# Mutating an antibody Fv against a SnoaL-like protein

The target is a bacterial SnoaL-like domain-containing protein. The site is a largely helical surface with adjoining loops, where small hydrophobic side chains lie among charged ones.

Target sequence: MHIDAAAFSADWVRAWNEHDVDAVLEHFDDEVVFTSPVALKVAPQTGGVVRGKAALREYWTAALAGIPDLRFTVERVYQGIDTVVIAYRNQNGGLVSEVLRFNDAGLVVEGHGTYAPADTAS

Starting Fv: VH: QVQLVQSGAEVKKPGSSVKVSCKASGYTFTSHYIHWVRQAPGQGLEWMGIIYPKSGLTYYNQRFKGRVTITADESTSTAYMELSSLRSEDTAVYYCARKNKKLGAFDYWGQGTLVTVSS VL: DIVMTQTPLSLSVTPGQPASISCRSSQSLRDGFGPTNLHWYLQKPGQSPQLLIYKVSNRASGVPDRFSGSGSGTDFTLKISRVEAEDVGVYYCMQGFIPPVTFGQGTKLEIK

Predicted complex (target, then binder):
Amino acid sequence: MHIDAAAFSADWVRAWNEHDVDAVLEHFDDEVVFTSPVALKVAPQTGGVVRGKAALREYWTAALAGIPDLRFTVERVYQGIDTVVIAYRNQNGGLVSEVLRFNDAGLVVEGHGTYAPADTAS
Amino acid sequence: QVQLVQSGAEVKKPGSSVKVSCKASGYTFTSHYIHWVRQAPGQGLEWMGIIYPKSGLTYYNQRFKGRVTITADESTSTAYMELSSLRSEDTAVYYCARKNKKLGAFDYWGQGTLVTVSS
Amino acid sequence: DIVMTQTPLSLSVTPGQPASISCRSSQSLRDGFGPTNLHWYLQKPGQSPQLLIYKVSNRASGVPDRFSGSGSGTDFTLKISRVEAEDVGVYYCMQGFIPPVTFGQGTKLEIK
């Protein structure tokens, strides 16, 4: 299946900026595996690896509780074969790349939140 | 000017439920999280949970799992906290508070609602 | 859960003298991605808590400049350069990043 990266990323960012976790999760498979350094802090029992849609919902809800000003601005979208990468700035100006791999049903089965290392330009 | 006005004090028996209201004014109700915090007599502050009124998103302190329900009514700009299966140790002042999105802190608090649980 | 530990739990101060309150977290509040969500509240006798300091060192609106906050990682400090009678109450630190939101035990400030 061909994923329209532009259409996906537009809905993804809208749902996140509305703090609507269930709208984000509509794109995700029940058996998704998602990793993020933020999960080490917010959901340390996961070790940074969140397995399954129910656990992902719990993690993202907890993250939003701690980040009430969460707001993403998409800078660039990359389209691969079964993969989309969304490069965006978060509410603190931090650069993040969301790497998302899709199954044949067009649902995300694997995701990785990745963060640029500390700014070396200053 | 932002205000959070809570419902009045309640006296309850063990095993019953209480529902405390928190009416918001002076800002766009759906744009900020509402948190609930309680304080037992002579004790510190204990966080109970949140709601984001725009999406209905809730998250609860695990200590209250199954006993606390937080809701919001957008049409009246009112948040509610319901605590069930009350025990004597639930006697406390219950506060609602707005979490300011930019500050990340509770910038406005309700006046508090005393709930007394006694036989 | 992140445990927030305040010291001292009680403080008796002569008017005009400085006061200092320590808050320590059981794990680092530094996440590497944004401001540290460590906040300070004052609860005056018979009142709801009120915000004093947000994100470690920023004074809330209307808070006098004799109040200051500092710290990083696990160690944070609230200082009052000259204590006044109106400063009486219980001071709480709070971490607002990692649920459950947790408060220190409180530091009761009294005038000698």

Every structure and effect on binding here is a computed estimate, and none has been measured. Numbering is sequential along each chain, with Fv residues marked heavy or light.

In the starting model, heavy Y33, Y52 and S55 gather around target H19. Heavy I50, L57 and Y59 lie along the target helix bearing T61 and A65, while heavy K99 and K101 cover target P68. Light F33 rests against target V38 and Y115, and light R30, F97 and I98 meet target K41. This design is the first baseline.

## 1. Heavy K101→L

The verdict on heavy K101→L is a large predicted loss of binding. The CDR-H3 lysine lies against target P68 and D69, whereas the leucine variant cannot be placed reliably. A branched hydrocarbon is probably a poor neighbor for the aspartate. The baseline stands.

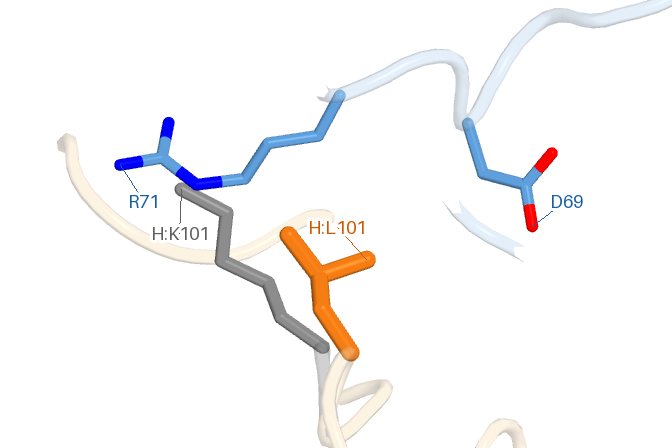
Heavy K101→L near target D69 and R71, with the old binder overlaid on the new pose, the old side chain gray, the new one orange and target residues blue. In every panel, a dashed line is a polar contact in that particular model; the text goes by what most predictions agree on, which may be fewer bonds.

## 2. Light P35→T/F97→L

Judged against the baseline, light P35→T/F97→L greatly diminishes predicted binding. Light P35 only grazes target N92, and light F97 leans on target K41; the variant has no dependable pose. Losing the proline may loosen CDR-L1, but the two mutations cannot be separated, and neither is kept.

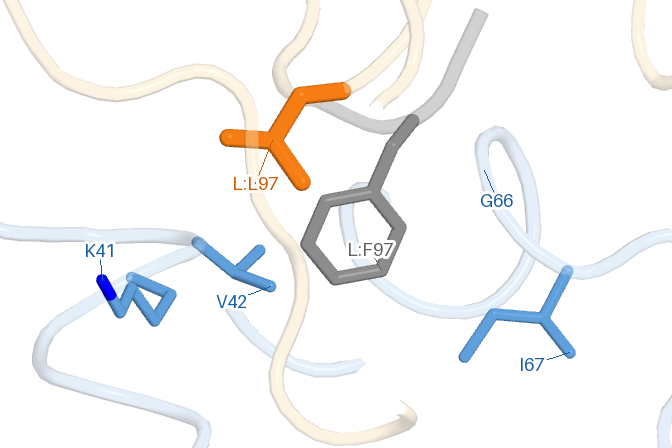
Light F97→L with target K41, V42, G66 and I67.

## 3. Light F33→L

Predicted binding by the light F33→L variant resembles that of the baseline. Leucine preserves the CDR-L1 packing against target V38 and Y115 and the backbone hydrogen bond to target N92, while heavy L57 picks up target L64. This patch apparently accepts a hydrophobic side chain without a ring. With no clear gain, phenylalanine stays.

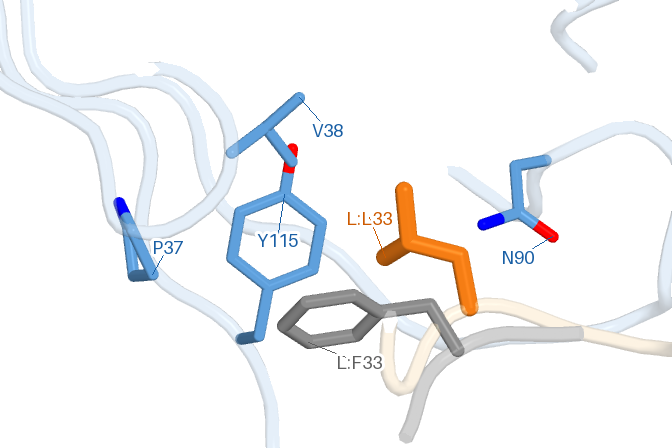
Light F33→L with target P37, V38, N90 and Y115.

## 4. Heavy K101→Y/light F33→R

Heavy K101→Y/light F33→R, applied to the baseline, is expected to yield a much looser binder. The model no longer settles on an interface. One mutation removes the positive charge beside target D69, and the other introduces a charge where phenylalanine covers target V38 and Y115. Either could be responsible, and both are dropped.

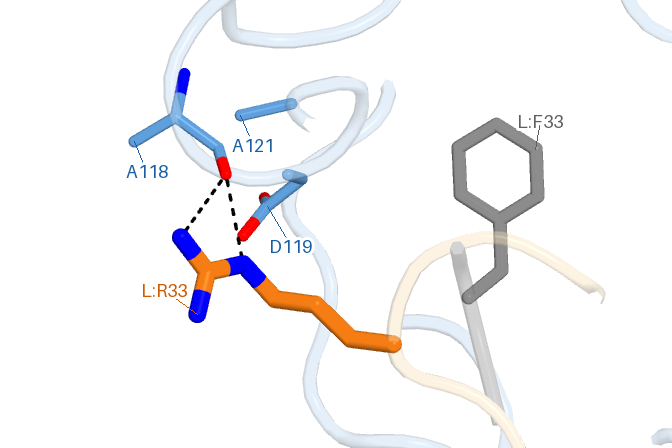
Light F33→R near target A118, D119 and A121, with the old binder overlaid on the new pose.

## 5. Heavy S55→R/T58→R

The computed affinity of heavy S55→R/T58→R falls far below the baseline's. Heavy S55 hydrogen-bonds to the backbone of target H19 and touches target D20, while heavy T58 just brushes target T61. Two long arginines may crowd CDR-H2, though their placement is too uncertain to tell. Neither is retained.

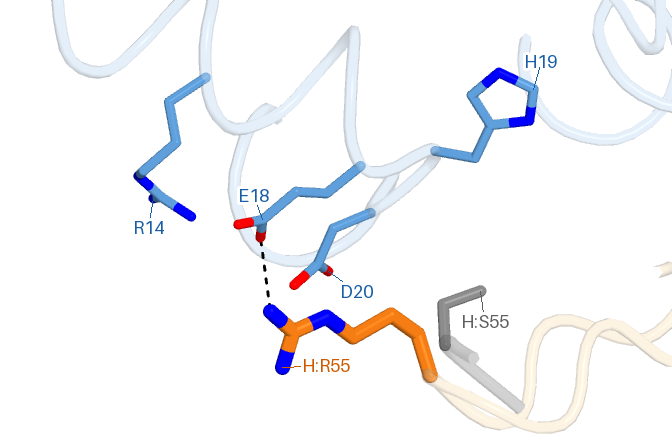
Heavy S55→R with target R14, E18, H19 and D20.

## 6. Heavy K101→T

For heavy K101→T, the predicted verdict is roughly neutral. Threonine keeps target D69 but gives up target P68; elsewhere, heavy Y33 adds packing against target H19 and heavy L57 against target L64. Set beside leucine, this suggests that polarity matters here and that a positive charge is dispensable. The baseline keeps its lysine.

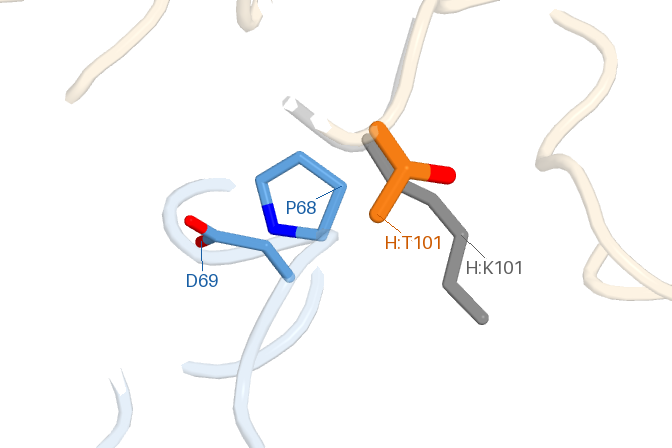
Heavy K101→T with target P68 and D69.

## 7. Heavy I50→Y/light I98→E

Compared with the baseline, heavy I50→Y/light I98→E sharply reduces modelled binding. The isoleucines contact target A65 and K41, respectively, and their replacements give no trustworthy arrangement. Glutamate could in principle pair with the lysine, but lost packing or the bulk of tyrosine may outweigh that. Both isoleucines stay.

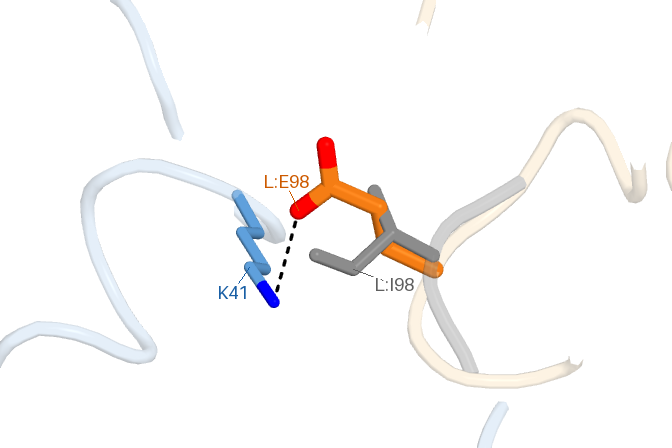
Light I98→E near target K41, with the old binder overlaid on the new pose.

## 8. Heavy L57→V

Binding by the heavy L57→V variant is predicted to trail the baseline by a wide margin. Leucine spans target V21 and T61, and with valine the docking becomes uncertain. Valine is shorter and branches nearer the backbone, so it probably cannot bridge the same gap. Leucine is retained.

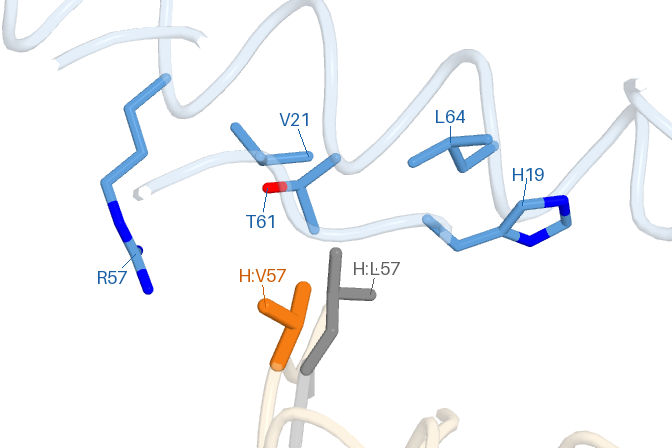
Heavy L57→V with target H19, V21, R57, T61 and L64.

## 9. Light R30→D/F97→H

Introducing light R30→D/F97→H yields a tighter predicted binder. Light D30 loses the backbone hydrogen bond to target K41 and makes no steady contact, while light H97 only skims target K41 and G66. Heavy K101 also slips off target D69. However, light D31 now forms a salt bridge with target K41, and both it and light F33 pack against that lysine.

A more acidic CDR-L1 plausibly suits the lysine, though the histidine may contribute too. The pair becomes the baseline.

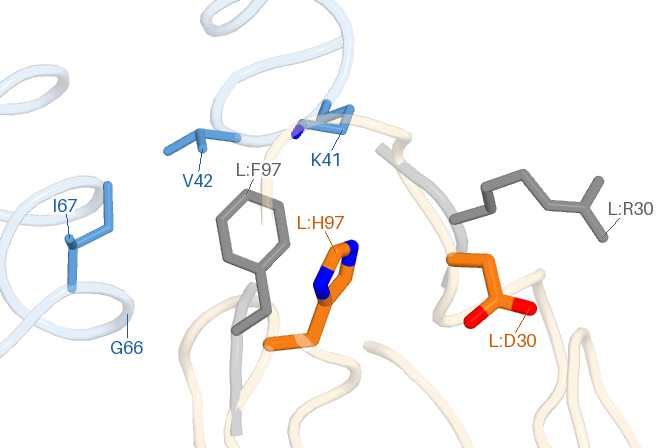
Light R30→D/F97→H with target K41, V42, G66 and I67.

## 10. Heavy Y59→L

The predicted affinity conferred by heavy Y59→L exceeds that of the new baseline. Tyrosine hydrogen-bonds to target E58 and lies across target E58, T61 and A62; leucine keeps only the threonine contact. Heavy K101 regains target D69, and light F33 leaves target K41. The contacts do not readily explain the gain, although a smaller side chain may seat more easily on the helix. Leucine is carried forward.

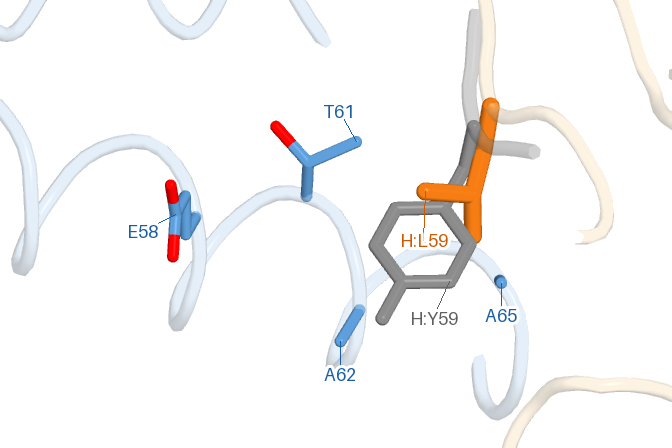
Heavy Y59→L with target E58, T61, A62 and A65.

## 11. Heavy S55→T/light H97→R

The verdict on heavy S55→T/light H97→R is stabilizing for predicted binding. Threonine stays against target D20 but loses the hydrogen bond to the target H19 backbone. Light H97 contacts target K41 in the current baseline, whereas arginine lies against target I67. The salt bridge from light D31 to target K41 disappears, as do contacts of heavy K54 with target E18 and light P99 with target A65.

Arginine's long aliphatic stem may supply useful packing, but neither mutation can be credited alone. Both enter the baseline.

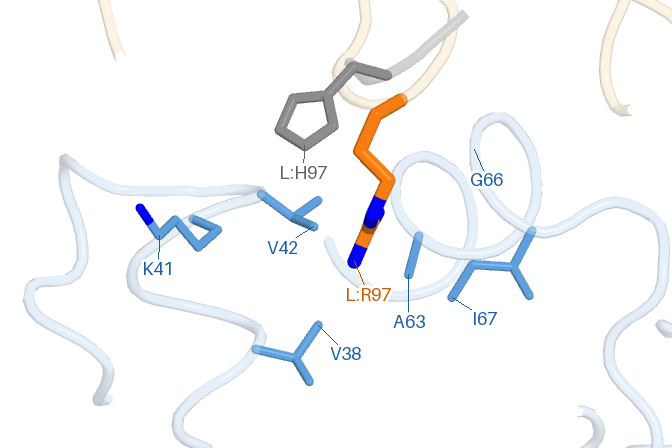
Light H97→R with target V38, K41, V42, A63, G66 and I67.

## 12. Light G96→N

Judged against that baseline, light G96→N confers far weaker computed binding. Glycine and asparagine alike scarcely reach target A65 and G66, but neighboring light R97 loses target I67. Glycine may permit a CDR-L3 conformation that positions the arginine, and it stays.

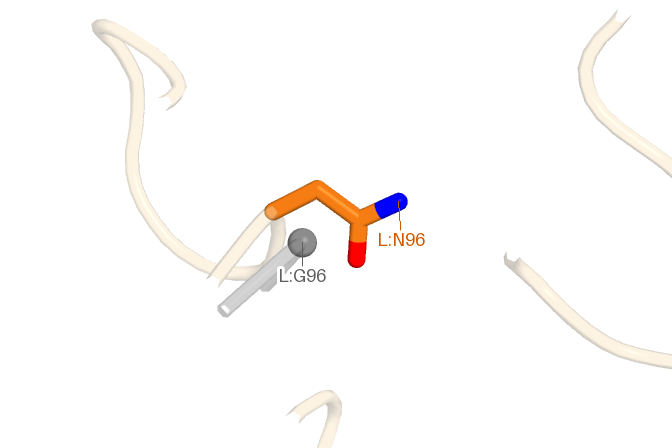
Light G96→N, with no target residue close enough to be drawn.

## 13. Heavy K54→H/light P99→M

Predicted binding by the heavy K54→H/light P99→M variant trails the baseline. Histidine firms up a glancing contact with target E18, methionine keeps target A62 and adds target A65, and light I98 gains target V42. These added contacts do not account for the loss; perhaps proline's restraint on CDR-L3 is worth more. The pair is set aside.

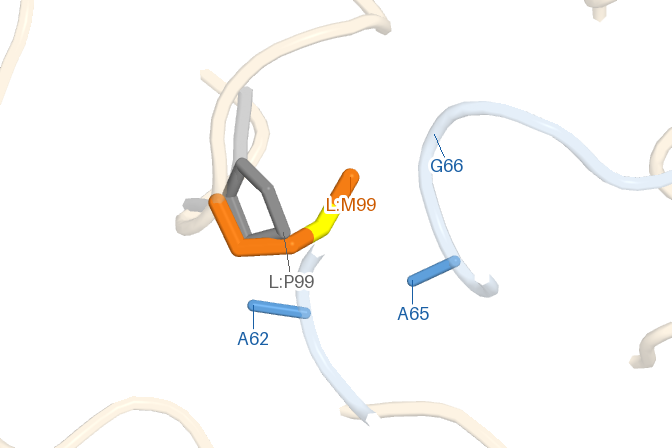
Light P99→M with target A62, A65 and G66.

## 14. Heavy K101→D

Heavy K101→D, applied to the baseline, yields a looser binder in the prediction. Aspartate touches target P68 and D69 just as lysine does, so repulsion between the two carboxylates is a likely cause. Lysine remains.

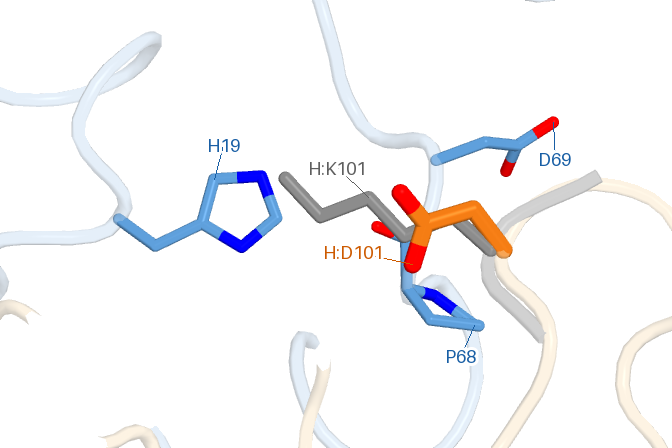
Heavy K101→D with target H19, P68 and D69.

## What the target favors

The best design carries heavy S55→T/Y59→L and light R30→D/F97→R. It is predicted to bind far better than the start, with a confidently modelled interface.

Final Fv: VH: QVQLVQSGAEVKKPGSSVKVSCKASGYTFTSHYIHWVRQAPGQGLEWMGIIYPKTGLTLYNQRFKGRVTITADESTSTAYMELSSLRSEDTAVYYCARKNKKLGAFDYWGQGTLVTVSS VL: DIVMTQTPLSLSVTPGQPASISCRSSQSLDDGFGPTNLHWYLQKPGQSPQLLIYKVSNRASGVPDRFSGSGSGTDFTLKISRVEAEDVGVYYCMQGRIPPVTFGQGTKLEIK

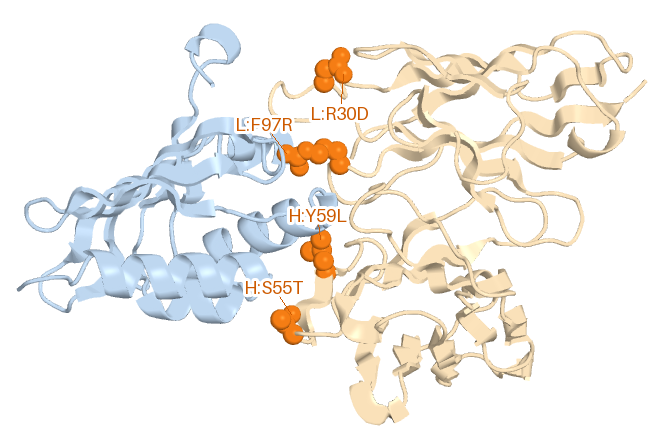
The final complex, with the target pale blue, the binder pale orange and side chains that differ from the start as orange spheres.

On the heavy chain, the favored model places Y33 and Y52 around target H19, with heavy K99 hydrogen-bonded to the backbone of target A65, although no trial varies these. The predictions favor leucines at heavy 57 and 59 against target T61, a small hydroxyl-bearing residue at heavy 55 beside target D20, and lysine or threonine at heavy 101 beside target D69.

On the light chain, they favor phenylalanine or leucine at position 33 over target V38 and Y115, an acidic CDR-L1 near target K41, and light R97 against target I67. The last two preferences rest on paired mutations.

The predictions argue against shortening heavy L57, putting leucine or aspartate at heavy 101, or replacing light G96 with asparagine. More tentatively, they discourage bulk at heavy 50 and 55, arginine at light 33, and removal of light P35 or P99. Side-chain reach, local charge and loop shape appear to matter more here than simply adding contacts.